Side-chain preferences of a nanobody against nucleoid-associated protein AXE80_03660

A lysine on a helix near the C-terminus of the Wenyingzhuangia nucleoid-associated protein AXE80_03660 meets the starting nanobody through charge pairing, hydrogen bonding and nonpolar packing at once. Around it lies a largely helical site rich in methionine. All structures and binding outcomes described here are computational estimates, and none has been measured.

Target sequence: MFGDMSKMMSQLQDAKKNVEEAKLRLNDILIESNSGNGLINITITASKQVKKIDVNENLLSDKEALEDYLILALNEAITKADKIQEQEMAIAAKKGMDFGL

Starting nanobody (VHH): QLQLVETGGGLVKPGGSLRLSCVVSGFTSRVNIDAWVRQAPGKELEWVSDITDHIDSIYYADSVKGRFTISTDNAKNTLYLQMSSLKPEDTAVYYCARYQISWTSFGVYWGQGTQVTVSS

Residues are numbered sequentially along each chain, without an antibody numbering scheme. The lysine is target K94, which binder I33, D50 and S57 surround. The binder's CDR3 loop spans target residues from L12 to L26 and from Q85 to M97, while its framework reaches the target's N-terminal end. Each trial is built on and compared with the reference, the best design so far, and its mutations are carried forward only if they improve on it.

In trial 1, I55→L + I101→V is expected to leave the strength of the complex about unchanged. In CDR2, L55 keeps the isoleucine's contact with target Q87 and adds A90 and I91. In CDR3, V101 stays against target M89 and exchanges A93 for V19. Both side chains remain aliphatic, which may explain why the packing shifts without a net gain.

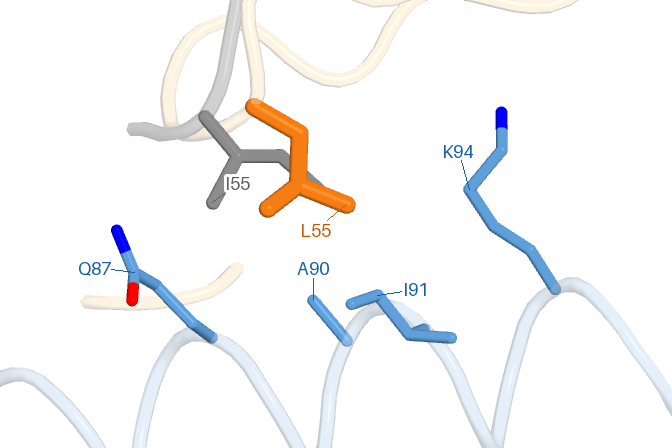
I55→L beside target Q87, A90, I91 and K94, with the old side chain in gray, the new one in orange and target residues in blue. In every panel, a dashed line is a polar contact in that particular model; some don't hold up in repeat predictions, and the text doesn't count them.

Trial 2 examines I33→N + S57→E, and predicted binding is greatly diminished. In the reference, I33 of CDR1 lies against target K94 and M97, and S57 of CDR2 hydrogen-bonds to K94. The variant cannot be placed reliably on the target, so its contacts are unknown. A polar amide may be a poor substitute for isoleucine next to methionine, but the effects of the two mutations cannot be separated.

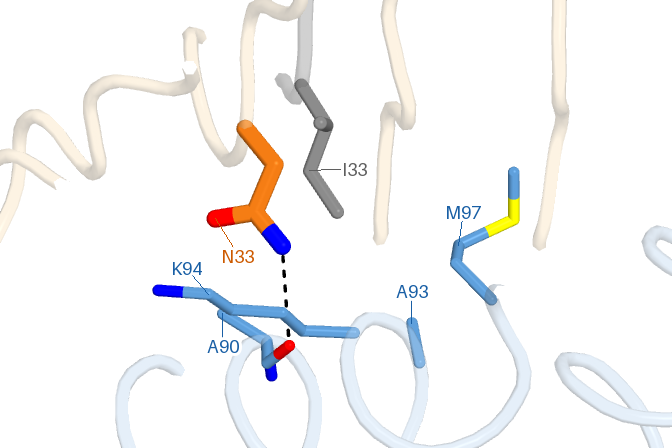
I33→N with target A90, A93, K94 and M97.

The model suggests that D50→W + W103→E, in trial 3, hinders recognition of the target. The pair removes the salt bridge from D50 in CDR2 to target K94, along with the CDR3 indole that rests on target K23, L26, Q85 and M89. Again no dependable arrangement of the complex emerges. Either the lost charge pair or the lost nonpolar surface could be responsible.

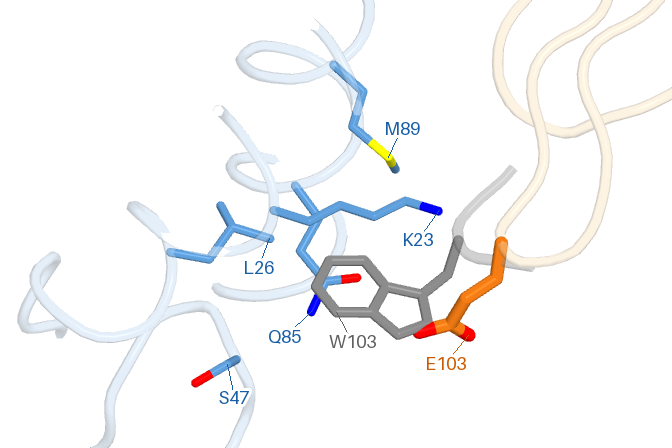
W103→E with target K23, L26, S47, Q85 and M89.

In trial 4, R30→S + Y59→D yields a binder predicted to grip the target more firmly. R30 in CDR1 forms salt bridges with target D82 and E86 but sits near the like-charged K48, whereas serine simply rests against E86. In CDR2, position 59 trades packing against target L101 for a salt bridge with K94. Relief of repulsion and the new charge pair are both plausible causes, and both mutations enter the reference.

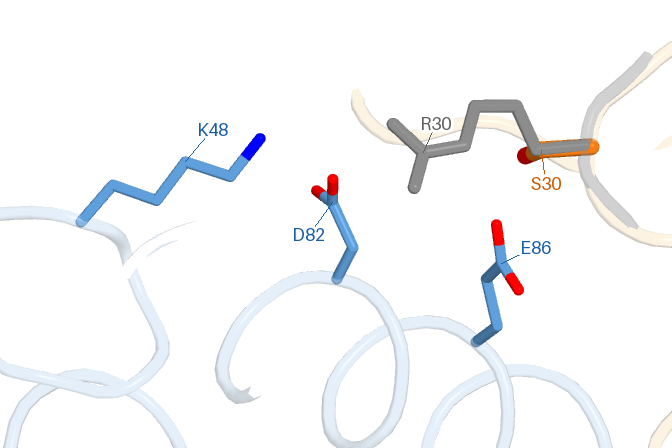
R30→S with target K48, D82 and E86.

For W103→L, in trial 5, the model expects binding to fall. The backbone hydrogen bond and packing with target K23 survive, but leucine gives up L26, S47 and Q85 while picking up M89. In this background, the smaller side chain appears to cover the patch less well than tryptophan.

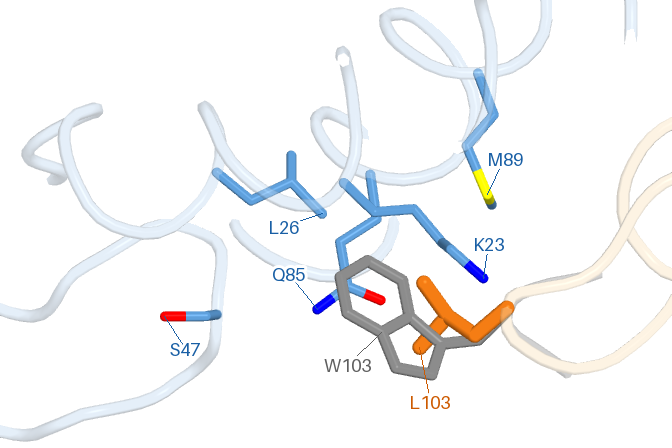
W103→L with target K23, L26, S47, Q85 and M89.

In trial 6, T104→N is expected to make the complex neither stronger nor weaker. This CDR3 threonine only grazes target K23, and asparagine does the same. Exchanging small polar residues at the margin of the interface probably alters little that the target encounters.

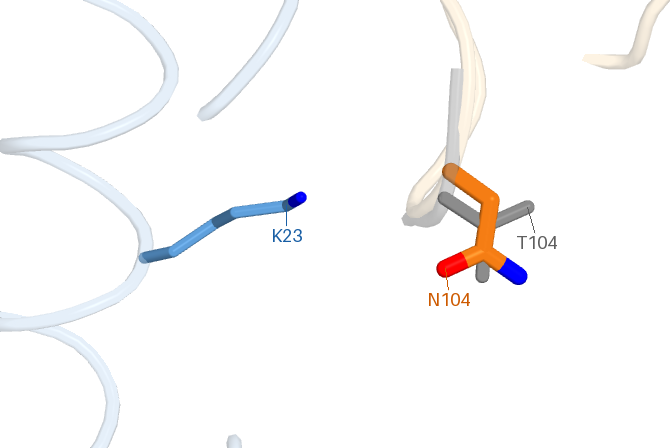
T104→N beside target K23.

Trial 7 tests T52→E + W103→E, which diminishes computed binding. In CDR2, T52 merely brushes target A90 and K94, and E52 settles against A90. E103, however, makes no lasting contact, losing even the backbone hydrogen bond to target K23. Binder L45 and I101 also part from target M8 and M89, respectively. A carboxylate probably suits the partly nonpolar patch around position 103 poorly, although E52 may share the blame.

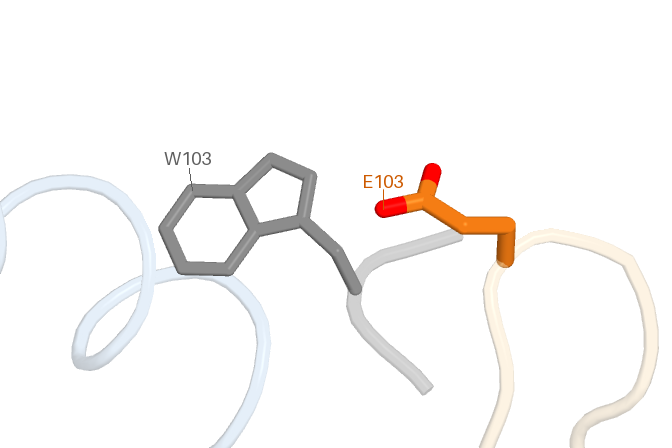
W103→E, with the previous binder superimposed on the new pose.

According to the model, Y99→I in trial 8 enhances recognition of the target. The CDR3 tyrosine touches target M97 and F99, while isoleucine keeps only M97, and binder F106 loses target L12. These contacts do not explain the gain, though a compact aliphatic residue may be easier to accommodate here than a phenol ring. I99 joins the reference.

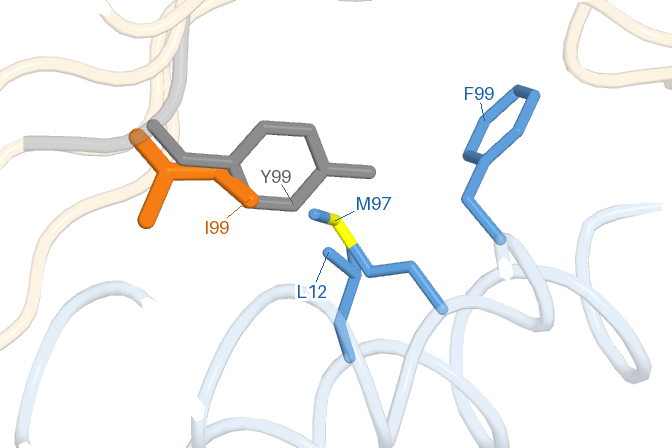
Binder Y99→I with target L12, M97 and F99.

Trial 9 repeats W103→L on this reference, giving a binder predicted to hold the target about as firmly. Leucine retains the backbone hydrogen bond to target K23 and packs against Q85 and M89, without the tryptophan's packing on K23, L26 and S47. Set beside trial 5, this suggests that leucine is a borderline fit whose cost depends on the rest of the loop. W103 stays.

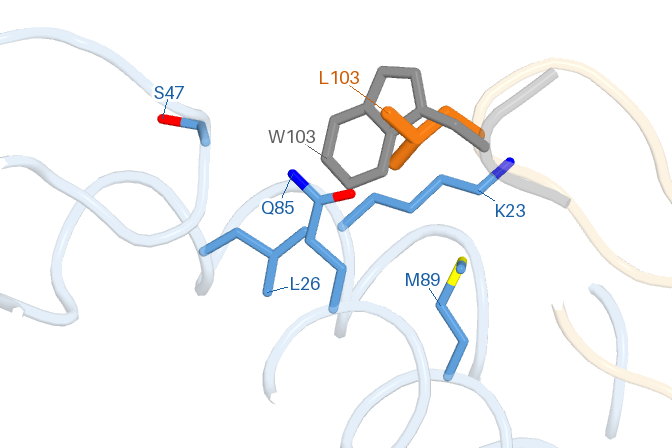
W103→L among target K23, L26, S47, Q85 and M89.

For I99→Y + F106→Y, in trial 10, the model expects binding to fall sharply. Y99 regains target F99. In CDR3, Y106 keeps target K16 and V19 and hydrogen-bonds to E20 but loses A15, while binder S30 and L45 come away from target E86 and M8. Undoing trial 8 probably accounts for some of the decline. The added hydroxyl at 106 may also draw the ring from its nonpolar seat, but that mutation is not tested alone.

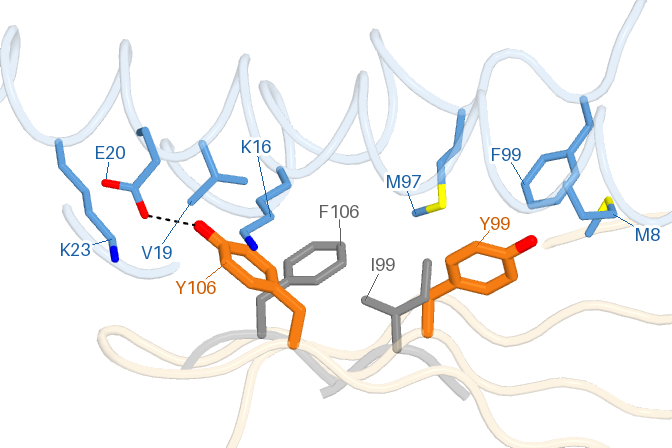
I99→Y + F106→Y with target residues including K16, V19, E20, M97 and F99.

In trial 11, H54→Y is expected to leave the complex about as stable as before. The CDR2 histidine lies against target E86, whereas tyrosine only skims E86 and Q87, and binder S57 gains packing with target K94. The larger ring seems to be tolerated without finding useful surface of its own.

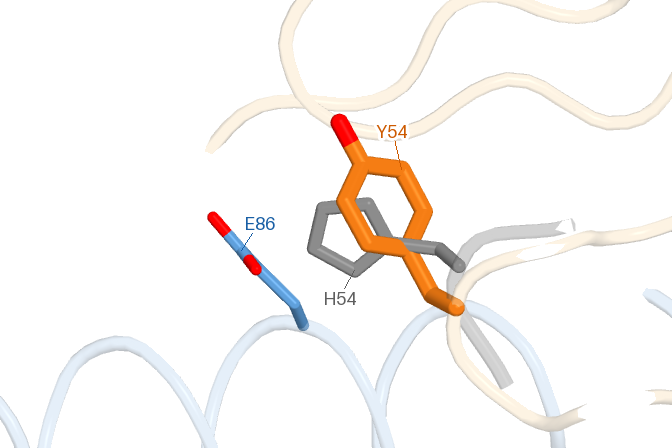
H54→Y beside target E86.

Trial 12 examines W103→S, and modelled binding is much reduced. Serine preserves the backbone hydrogen bond to target K23 but none of the packing against K23, L26, S47 and Q85. Binder S30 and I55 also lose target E86 and A90, respectively. The main-chain bond is apparently insufficient without a substantial side chain to cover the patch.

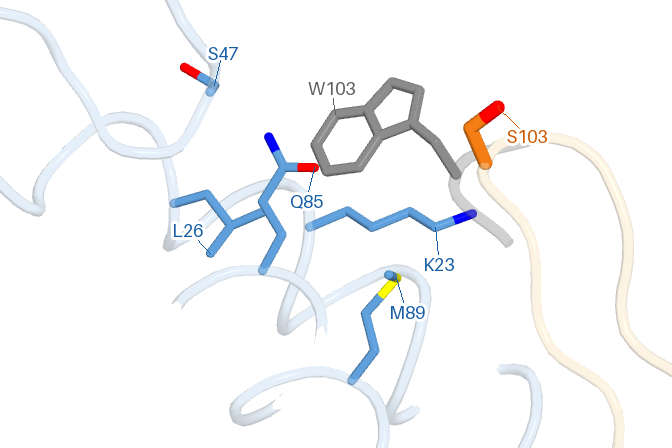
W103→S with target K23, L26, S47, Q85 and M89.

The model suggests that W103→P, in trial 13, severely hinders recognition. Proline likewise keeps only the backbone hydrogen bond to target K23. Elsewhere, binder I33 gains target K94 and binder I55 loses target Q87. Proline is nonpolar, but its ring folds back onto the main chain, so it probably lacks the necessary reach and may also constrain the loop.

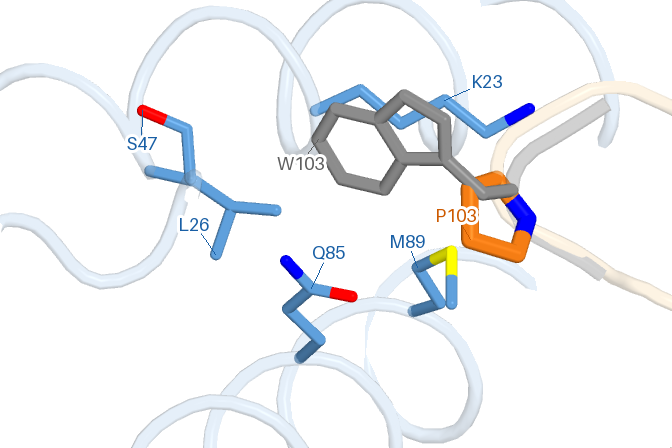
W103→P with target K23, L26, S47, Q85 and M89.

In trial 14, H54→V yields a binder with a firmer predicted grip. Valine rests on target E86 as histidine does, and the differences lie elsewhere: binder I55 gains target I91, binder I99 gains target L12, and binder S57 loses its hydrogen bond to target K94. The small, branched residue may help indirectly, by letting nonpolar side chains seat more closely. V54 is carried forward.

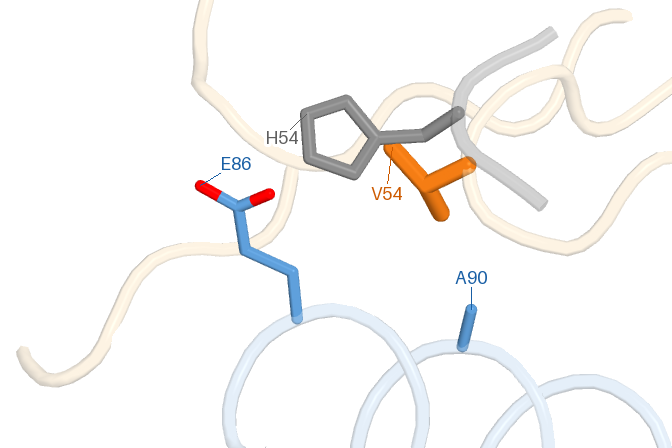
H54→V with target E86 and A90.

For D50→E, in trial 15, the model expects binding to hold. Both acids form a salt bridge with target K94 and touch F99. The longer glutamate also packs along K94, while binder S57 recovers its hydrogen bond to that lysine and binder L45 reaches target M5. These additions bring no clear benefit, suggesting that the shared charge matters more than length.

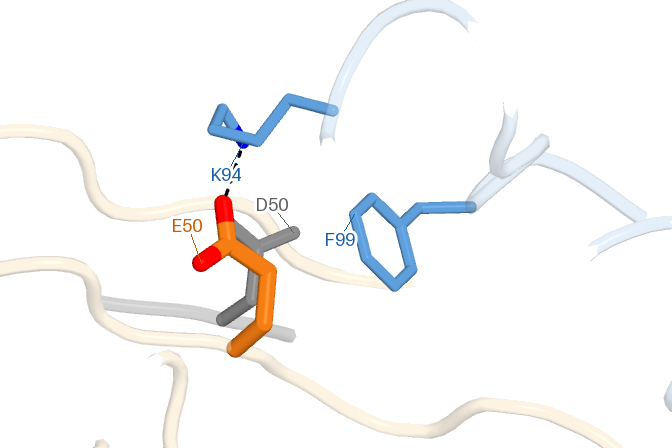
D50→E with target K94 and F99.

In trial 16, I55→L alone is expected to leave the strength of the complex essentially unchanged. Leucine covers target Q87, A90 and I91, as isoleucine now does, but misses K94, to which binder S57 again hydrogen-bonds. Binder E44 no longer sits near the like-charged target D4, and binder W103 loses target S47. In agreement with trial 1, either isomer seems to suit this helical face.

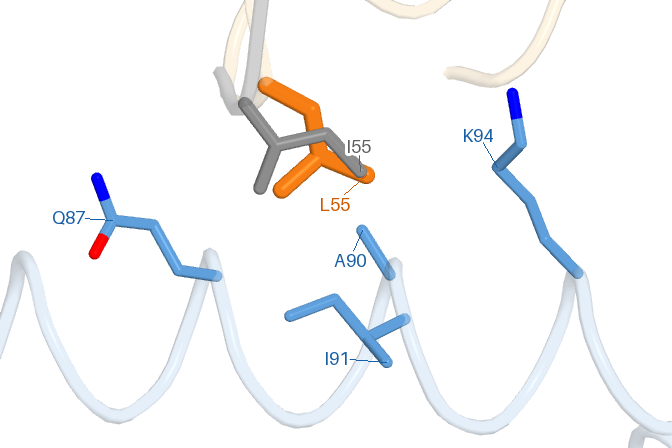
I55→L with target Q87, A90, I91 and K94.

Trial 17 considers D59→Y, and predicted binding is largely unaffected. The restored tyrosine exchanges the salt bridge with target K94 for packing against F99. Binder D50 loses its own contact with target F99, and binder W47 its hydrogen bond to target Q11. The charge at 59 thus appears dispensable here. This hints that R30→S matters more in trial 4, although the backgrounds differ.

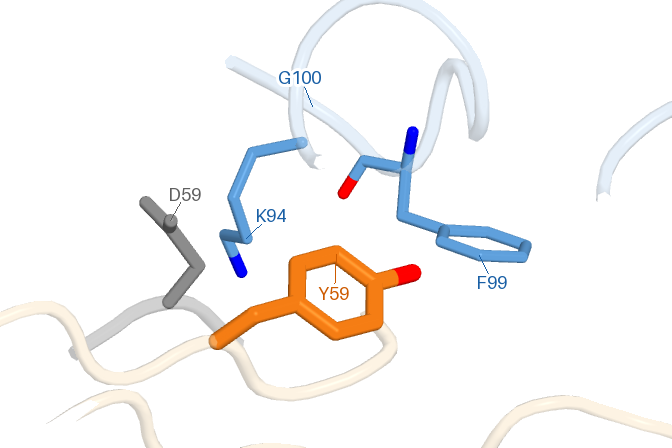
D59→Y with target K94, F99 and G100.

The model indicates that W103→M, in trial 18, enhances recognition of the target. Methionine keeps the backbone hydrogen bond to target K23 and the packing on K23, L26 and Q85, and exchanges S47 for M89. Binder S102 adds a backbone hydrogen bond to target K23. A long, flexible nonpolar chain may follow this surface better than a rigid indole, while reaching target L26, which leucine misses. M103 enters the reference.

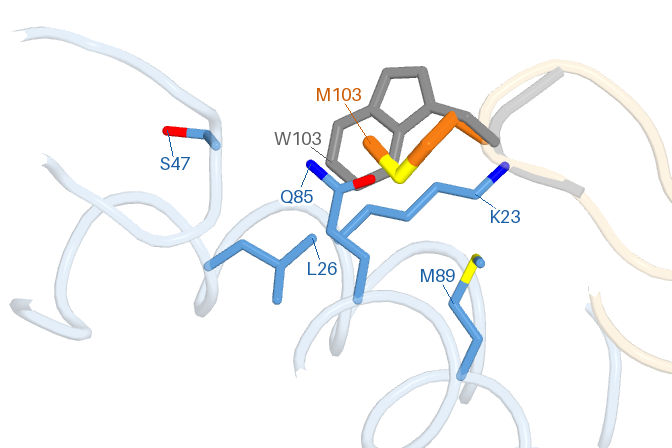
W103→M with target K23, L26, S47, Q85 and M89.

The best design of the series carries R30→S + H54→V + Y59→D + Y99→I + W103→M. It is predicted to bind far better than the starting nanobody, and its interface is modelled with confidence.

Final sequence: QLQLVETGGGLVKPGGSLRLSCVVSGFTSSVNIDAWVRQAPGKELEWVSDITDVIDSIDYADSVKGRFTISTDNAKNTLYLQMSSLKPEDTAVYYCARIQISMTSFGVYWGQGTQVTVSS

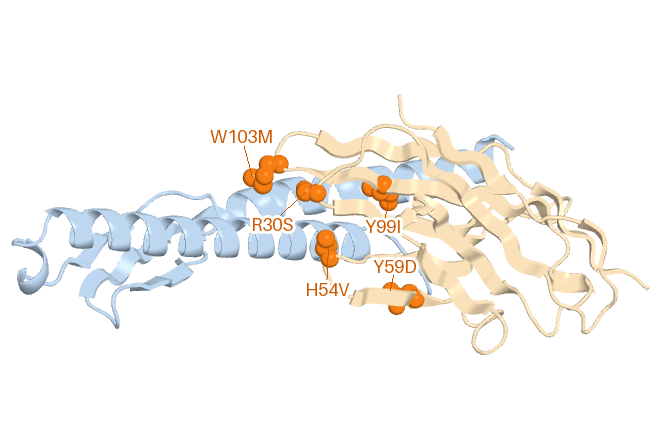
The whole final complex, with the target in pale blue, the binder in pale orange and the side chains that differ from the start as orange spheres.

The predictions favor a binder that lays nonpolar CDR3 side chains across the target's helices. The evidence is fullest at position 103, facing target K23, L26, Q85 and M89, where methionine does best, tryptophan serves and leucine is borderline. Isoleucine is preferred to tyrosine at 99, beside target L12 and M97. Binder I101, F106 and V108 extend this surface over target L12, A15, V19 and M89, and framework L45, W47 and W110 cover target M8, though none of these is varied alone.

Along the target helix from E86 to K94, the predictions favor valine over the rings tried at binder position 54, accept isoleucine or leucine at 55, and tentatively prefer serine to arginine at 30. Either acid at 50 pairs with target K94, while 59 accepts aspartate or tyrosine. The clearest choices to avoid are serine and proline at 103. Glutamate at 103 and the mutations I33→N, D50→W, T52→E, S57→E and F106→Y also warrant caution, but each appears only in a losing pair, so its individual cost remains uncertain.